A helical minibinder against a flavobacterial FMN reductase-like protein

An arginine, with its long arm and positively charged tip, projected from a target helix into the middle of the binding site. Around it lay polar side chains, several isoleucines and a second helix rich in acidic residues. The target was an NADPH-dependent FMN reductase-like domain-containing protein from Flavobacteriales, possibly a single domain of it, and the binder was a 67-residue minibinder with two helices at the interface.

Target sequence: MKIIAFGASYSRDSINKEWARFVALQISKESSEVLDLNDFDLPVYTVEREKNGIPKAVGSFISKLNSADLLVISFAEYNGSYTAGFKNLFDWASVHTLKMFEGKKLILLSTAPGKRGGRTVLNAAIERFPRHGGEIIGTMTLPNFKENFDPGTGFKNDQIREIFESFMNEIKRVITKC

Starting binder: MTEEERIEKLEKQSLSLIESAMEVIGDIQKVLEKGGGSPEARQQLRAYLVELRVILNALEKAIEKMQ

Predicted structure:
């Protein structure tokens, strides 16, 4: 099983990249590849630019998605929505391959410095992503990132750790059925 | 940590889990209010139901530890 994970942000120090990495590695260290969205630099999507040709970076991103059986995506939330960079990538990807998640399992996550943990953008993704294929097998927010989590040592909060353990049990139950 | 401090911590954790569960239940309600019959809505509902089950499992463990 090949796992692709990324933070849905072009920030170089993305806490969502760290959260997605952590979850993917807990599932499989050997089968996980973590993407940096900065490797897929794109102009702002317009209909005119699409008519002039889809940028090669879009095809490269889709190729990474196609290589995976499981996608682990953590969404950064800006102004109650996706980051502008990720939304742009998603729009380009959708005109290249509308069903970009077809045949794949999805783990959709979010984290933020605040107590909401990116709940609003996560809900938007839960609503939207089924229209592009895929099977959502688990979702989780990680609120108060700095207070609750350290990328090197894991959870600082017993409540969050308990939620994560239960979450992982649900994920593993689905994955091991295959 | 004293027994009183341990119980108070578990009570605070349980109340926080209840708050999270109530929000997920609200999300389920919103999907149903928009119409739950489409394949997309079923995926959304299934995802939220899994999330709710995860929270309730954590709540059960917290309550069990209060003994």

All structures and effects on binding described here were computed, and none was measured in an experiment.

In the starting model, the central arginine, target R119, formed a salt bridge with binder E51. The binder's second helix supplied most of the interface, running from target P130 and R131, past I126 and I136, to the helix bearing E162, I163 and S166. Its first helix reached target R116, N123, E127, D158 and Q159. Each mutant was made from the best design so far, called the working design, and compared with it. Mutations always refer to the binder.

1. L15Q and V54S together were predicted to leave binding about the same. Position 15, on the first helix, had no steady target contact as either leucine or glutamine. V54, on the second, had rested against target I163, S166, F167 and E170. The smaller serine kept its packing on S166 and F167 and hydrogen-bonded to the F167 backbone, whereas valine had used its own backbone to bond to S166. The new polar contact may have offset the lost packing, although the two mutations were not tested separately. The starting sequence remained the working design.

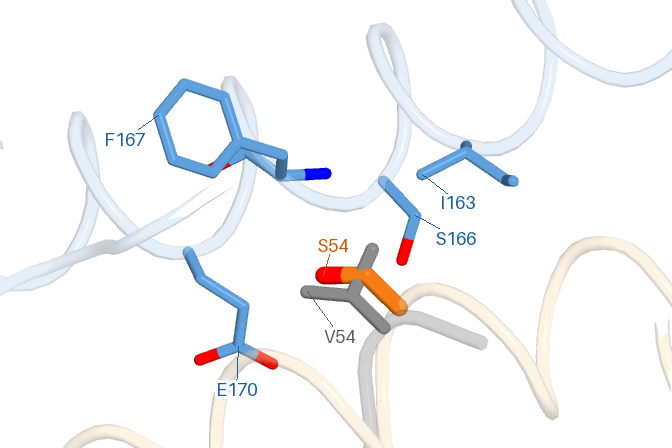
V54S is shown with target I163, S166, F167 and E170, with the old side chain in gray, the new one in orange and target residues in blue. Dashes in these pictures mark polar contacts in a single prediction; only those that persist from model to model count as bonds in the text.

2. A62L was predicted to strengthen binding. The alanine, near the end of the second helix, had made no steady contact, and the longer leucine just grazed target D158 and E162. It may have covered a little of the exposed rim of the site. Hydrogen bonds from binder Q13, Q44 and N57 disappeared at the same time, however, so the contacts did not readily account for the gain. A62L was carried forward.

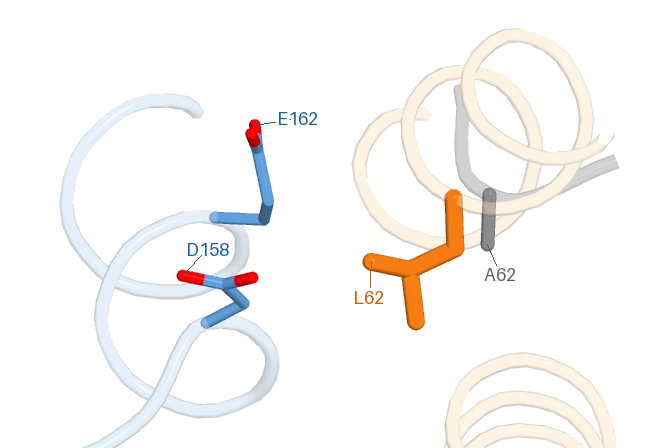
A62L is shown beside target D158 and E162.

3. With D27F, predicted binding was stronger. The aspartate on the first helix had hydrogen-bonded to target N123, while the phenylalanine lay against both N123 and R119. An aromatic face suits the flat groups that end asparagine and arginine side chains, and it can also cover the hydrocarbon part of an arginine's arm. That broader contact was probably worth more than an exposed hydrogen bond, which competes with water. F27 joined L62 in the working design.

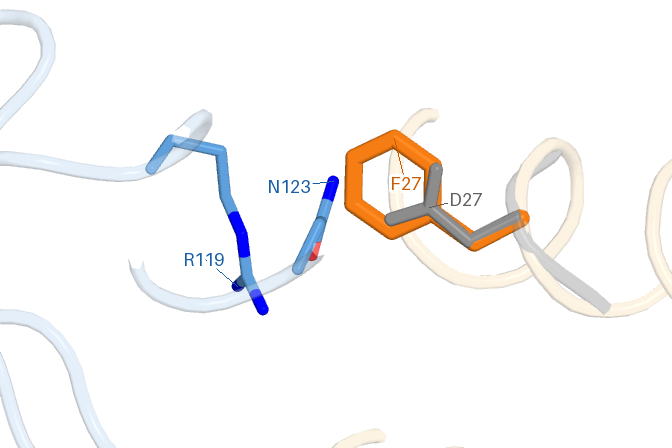
D27F is shown with target R119 and N123.

4. E51F was predicted to weaken binding greatly. From the second helix, the glutamate had formed a salt bridge with target R119 and a hydrogen bond with T139, on a strand. Phenylalanine packed against the same residues but could supply neither bond. Binder F27 also lost its contact with R119, and a new salt bridge from binder E23 to that arginine did not make up the difference. This spot appeared to need a polar partner more than additional nonpolar surface, and E51 was retained.

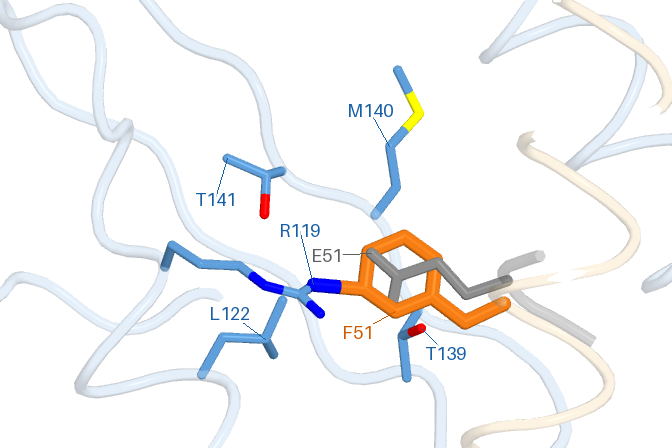
E51F is shown among target R119, L122, T139, M140 and T141.

5. Predicted binding was also much weaker with E51V. The short, branched valine only brushed target T139 and offered R119 no countercharge, and binder F27 again came away from the arginine. Since a small nonpolar residue fared as poorly as a large one, bulk alone was an unlikely cause. The glutamate's bonds seemed to matter in themselves, and perhaps also held R119 where F27 could rest on it. The mutant was discarded.

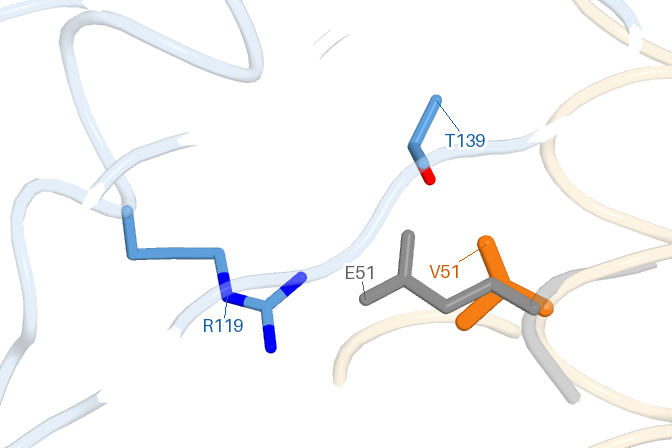
E51V is shown with target R119 and T139.

6. L62Y made no appreciable difference to predicted binding. In the working design, the leucine lightly touched target Q159 and E162. Tyrosine packed on both and added a hydrogen bond to the Q159 backbone, but binder K65 lost its salt bridge to E162, and binder Q13 traded packing on Q159 for a backbone hydrogen bond. Gains and losses may have cancelled at this edge of the interface, which had room for either side chain. Leucine stayed.

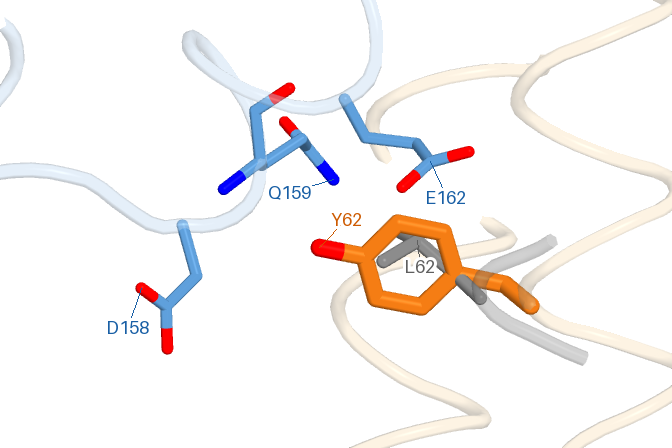
L62Y is shown with target D158, Q159 and E162.

7. The pair E40K and E51M was predicted to be very harmful. E40, early in the second helix, had packed on target P130 and R131. Lysine kept only the R131 contact and placed a positive charge beside that arginine. At position 51, methionine packed on T139 but gave up the hydrogen bond to it and the salt bridge to R119. Binder F27 lost R119 as well, and Q43 and Y48 lost hydrogen bonds to target I136 and N123. Charge repulsion may have contributed, but removing E51 had already been very costly by itself, so the effect of E40K remained unknown. Neither mutation was kept.

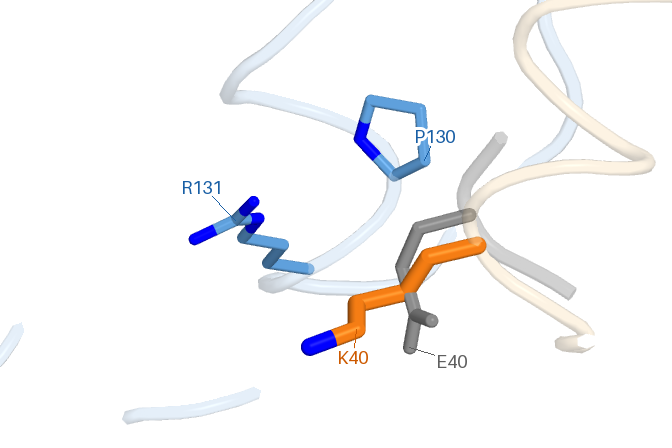
E40K is shown next to target P130 and R131.

8. S16F weakened predicted binding. In the working design, this serine on the first helix hydrogen-bonded to target Q159. Phenylalanine replaced the bond with packing, while neighboring binder L17 lost its own contact with Q159 and, farther away, binder R53 stopped packing on target E170. The glutamine's amide was probably better served by a small hydroxyl than by a ring that could not pair with it. The working design kept S16.

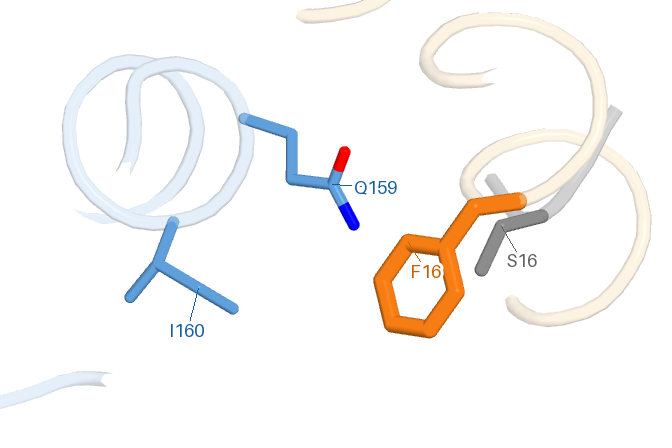
S16F is shown with target Q159 and I160.

9. V50N was predicted to be harmless, though it brought no gain. Valine, on the second helix, had packed against target E170, whereas asparagine made only glancing contact with I137, G138 and E170. Binder R53 and V54 also ceased to pack on E170. That so little followed from these losses suggested that packing against this glutamate contributed only modestly. V50 was left in place.

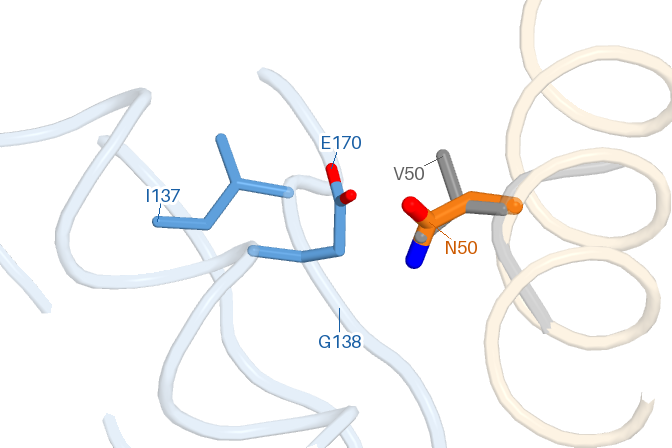
V50N is shown near target I137, G138 and E170.

10. Predicted binding was essentially unchanged by F27Y. Tyrosine lay against target R119 and N123 just as phenylalanine had, and its hydroxyl found no steady hydrogen-bond partner on the target. The ring common to both residues was therefore the likely source of the benefit at this position. The working design continued with F27.

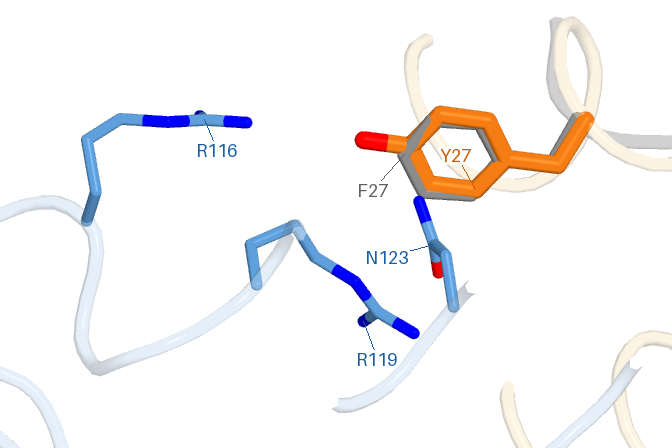
F27Y is shown with target R116, R119 and N123.

11. Combining K34L with E51D gave far weaker predicted binding. Leucine at position 34, late in the first helix, made no steady contact where lysine had formed a salt bridge with target E127. Aspartate at 51 preserved the salt bridge with R119 but, being one carbon shorter than glutamate, no longer hydrogen-bonded to T139. Binder Q43 also lost its bonds to the backbone of target G134 and I136, and Q44 stopped packing on I126. The result was consistent with a need for glutamate's reach as well as its charge, although K34L could have shared the responsibility. Both mutations were dropped.

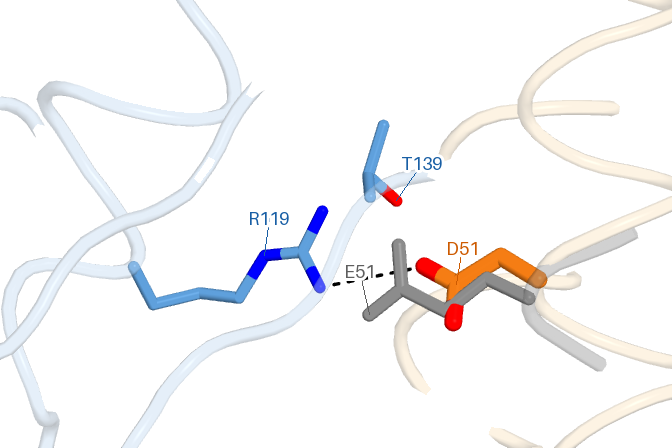
E51D is shown with target R119 and T139.

12. K61H was predicted to be neutral. The lysine, late in the second helix, packed against target E162 in the working design, without the salt bridge it had made at the start. Histidine also packed there and added a hydrogen bond, while binder V54 lost contact with target I163 and binder R53 lost its packing on E170. Either polar side chain seemed an adequate neighbor for the glutamate, and K61 was retained.

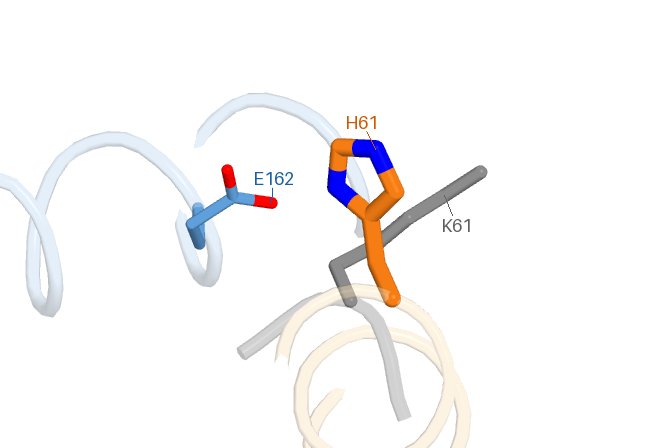
K61H is shown beside target E162.

13. F27W neither strengthened nor weakened predicted binding to any clear degree. The larger tryptophan ring rested on target R119 and N123, the same partners that phenylalanine and tyrosine had used. This patch apparently accepted aromatic rings of different sizes, but offered no reward for the extra area. Phenylalanine again stayed.

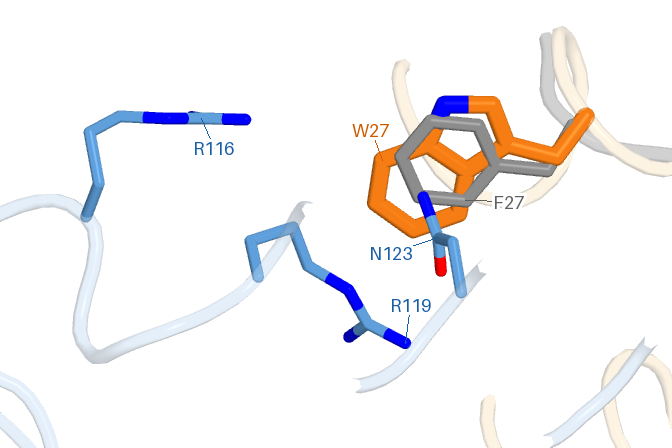
F27W is shown with target R116, R119 and N123.

14. Q13F was predicted to be harmful. The glutamine on the first helix had packed on target Q159, and phenylalanine extended that contact to I160 and I163. Although a ring against isoleucines is a good chemical match, binder S16 lost its hydrogen bond to Q159, L17 lost its packing there, and Q43 lost its bond to the target G134 backbone. As with S16F, a bulky ring seemed to disturb the arrangement around Q159 by more than its own contacts repaid. Q13 was kept.

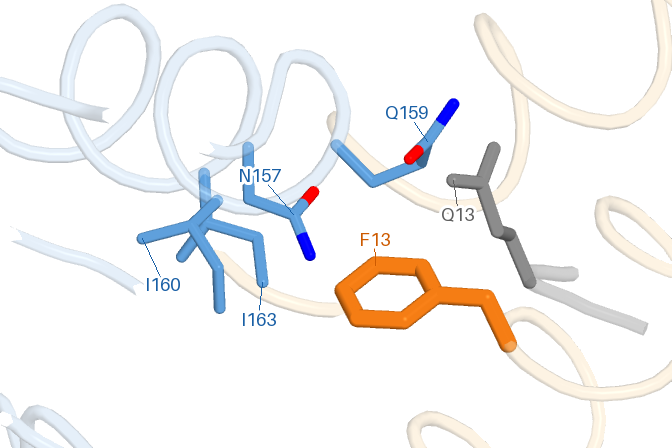
Q13F is shown among target N157, Q159, I160 and I163.

15. L62P was predicted to weaken binding severely. Proline made no steady target contact, giving up the leucine's light touch on Q159 and E162. That loss seemed too small to explain the outcome, since the original alanine had made no contact either. Proline lacks the backbone NH needed for helical hydrogen bonding, so it more probably distorted the end of the second helix, where binder K61 and K65 faced the target. The mutant was set aside.

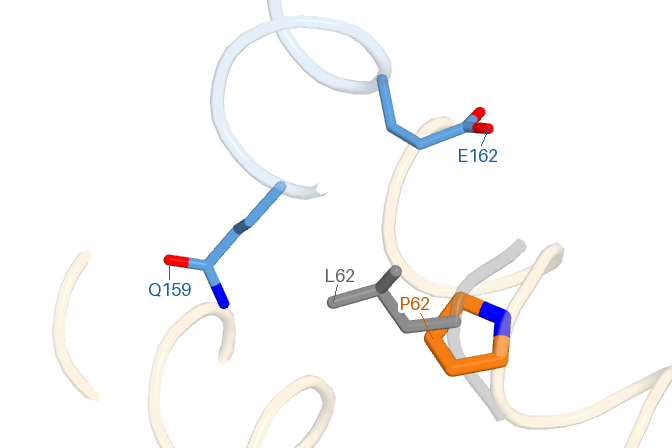
L62P is shown with target Q159 and E162.

16. For F27H together with Y48T, predicted binding was much weaker. Histidine at 27 still packed on target N123 but no longer on R119. On the second helix, Y48 had hydrogen-bonded to N123 and packed on both N123 and I126, whereas the short threonine scarcely reached I126. The two mutations thus stripped contacts from the same target helix, which probably outweighed new bonds from binder N57 to S166 and from K65 to D158. Their individual costs could not be separated, and both original rings were retained.

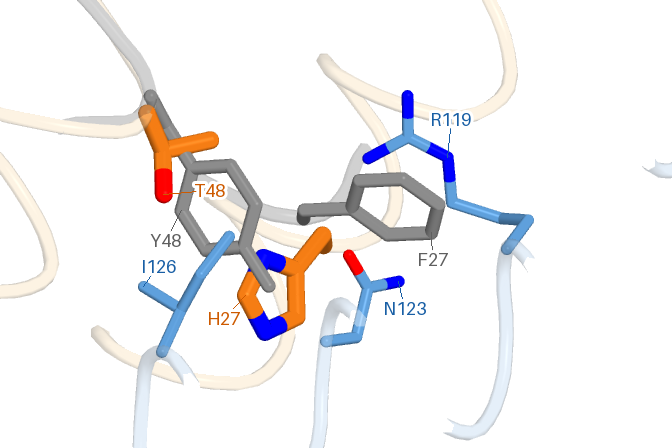
Y48T and F27H are shown with target R119, N123 and I126.

17. L17T and I55L, made together, were predicted to be helpful. On the first helix, L17 had packed on target Q159 and I163, and threonine exchanged that packing for a hydrogen bond to Q159. On the second, I55 had made no steady contact, but leucine, which branches farther from the backbone, reached I163. Binder L62 also settled against Q159, and K65 gained a salt bridge with D158. A plausible reading was that the glutamine gained a polar partner while the isoleucine kept a nonpolar one, though neither mutation could be credited alone. Both entered the working design.

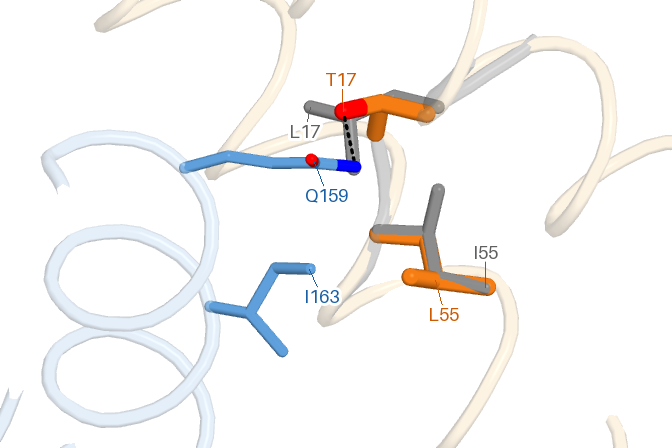
L17T and I55L are shown with target Q159 and I163.

18. V54L led to weaker predicted binding. Leucine still packed on target S166, F167 and E170, but the contact with I163 and the backbone hydrogen bond to S166 were gone. Binder N57 gained a bond to S166, and R53 lost its packing on E170. The earlier serine had also lacked the I163 contact with no net penalty, albeit alongside L15Q and in a different background. The likelier problem was therefore size, with leucine fitting less well between the two helices. V54 was retained.

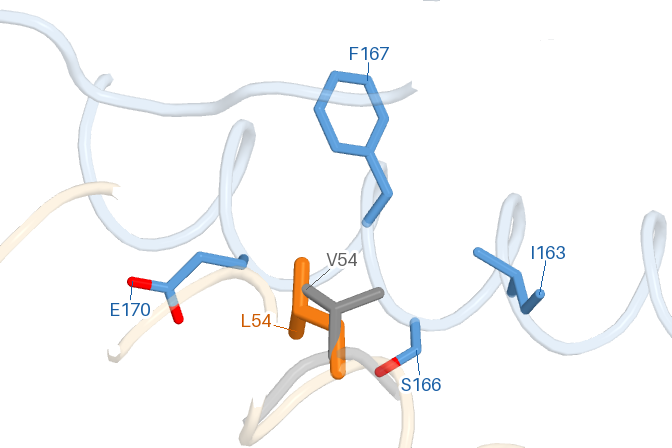
V54L is shown with target I163, S166, F167 and E170.

The best design overall was that of mutant 17, which carried L17T, D27F, I55L and A62L. Its predicted binding was far stronger than that of the starting design, and its interface was modelled with confidence.

Final binder: MTEEERIEKLEKQSLSTIESAMEVIGFIQKVLEKGGGSPEARQQLRAYLVELRVLLNALEKLIEKMQ

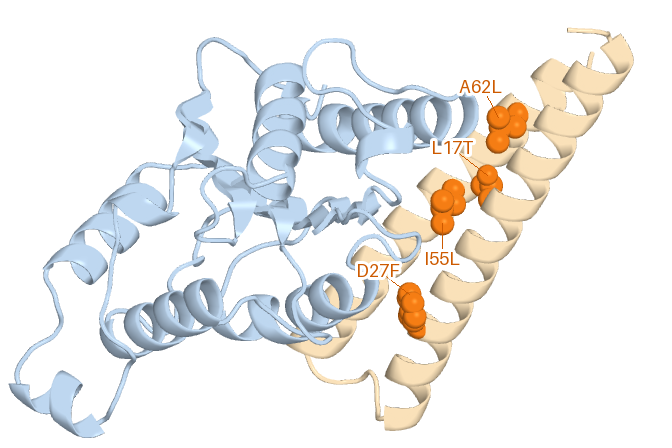
The whole final complex is shown with the target in pale blue, the binder in pale orange and the side chains that differ from the start as orange spheres.

At the center of this site, the predictions favored a glutamate at binder position 51, able to reach both target R119 and T139. Every mutant that replaced it fared far worse, including the double mutant that kept the charge as aspartate. Beside it they favored an aromatic ring at 27, lying on R119 and N123, with phenylalanine, tyrosine and tryptophan about equal. They also supported keeping Y48 against N123 and I126, although it was only changed together with F27.

Around target Q159 and I163, the predictions favored polar residues at binder 13, 16 and 17 facing the glutamine, and leucine at 55 against the isoleucine, with the evidence for 17 and 55 coming from a joint change. Position 54 was best kept compact, and 62 did well with leucine or tyrosine, while 50 and 61 tolerated the polar replacements tried. Binder Q43 and K65 bonded to the target's loop backbone and acidic helix, respectively, but were never varied. The changes to avoid, on these predictions, were a nonpolar residue at 51, phenylalanine at 13 or 16, leucine at 54 and proline within the second helix.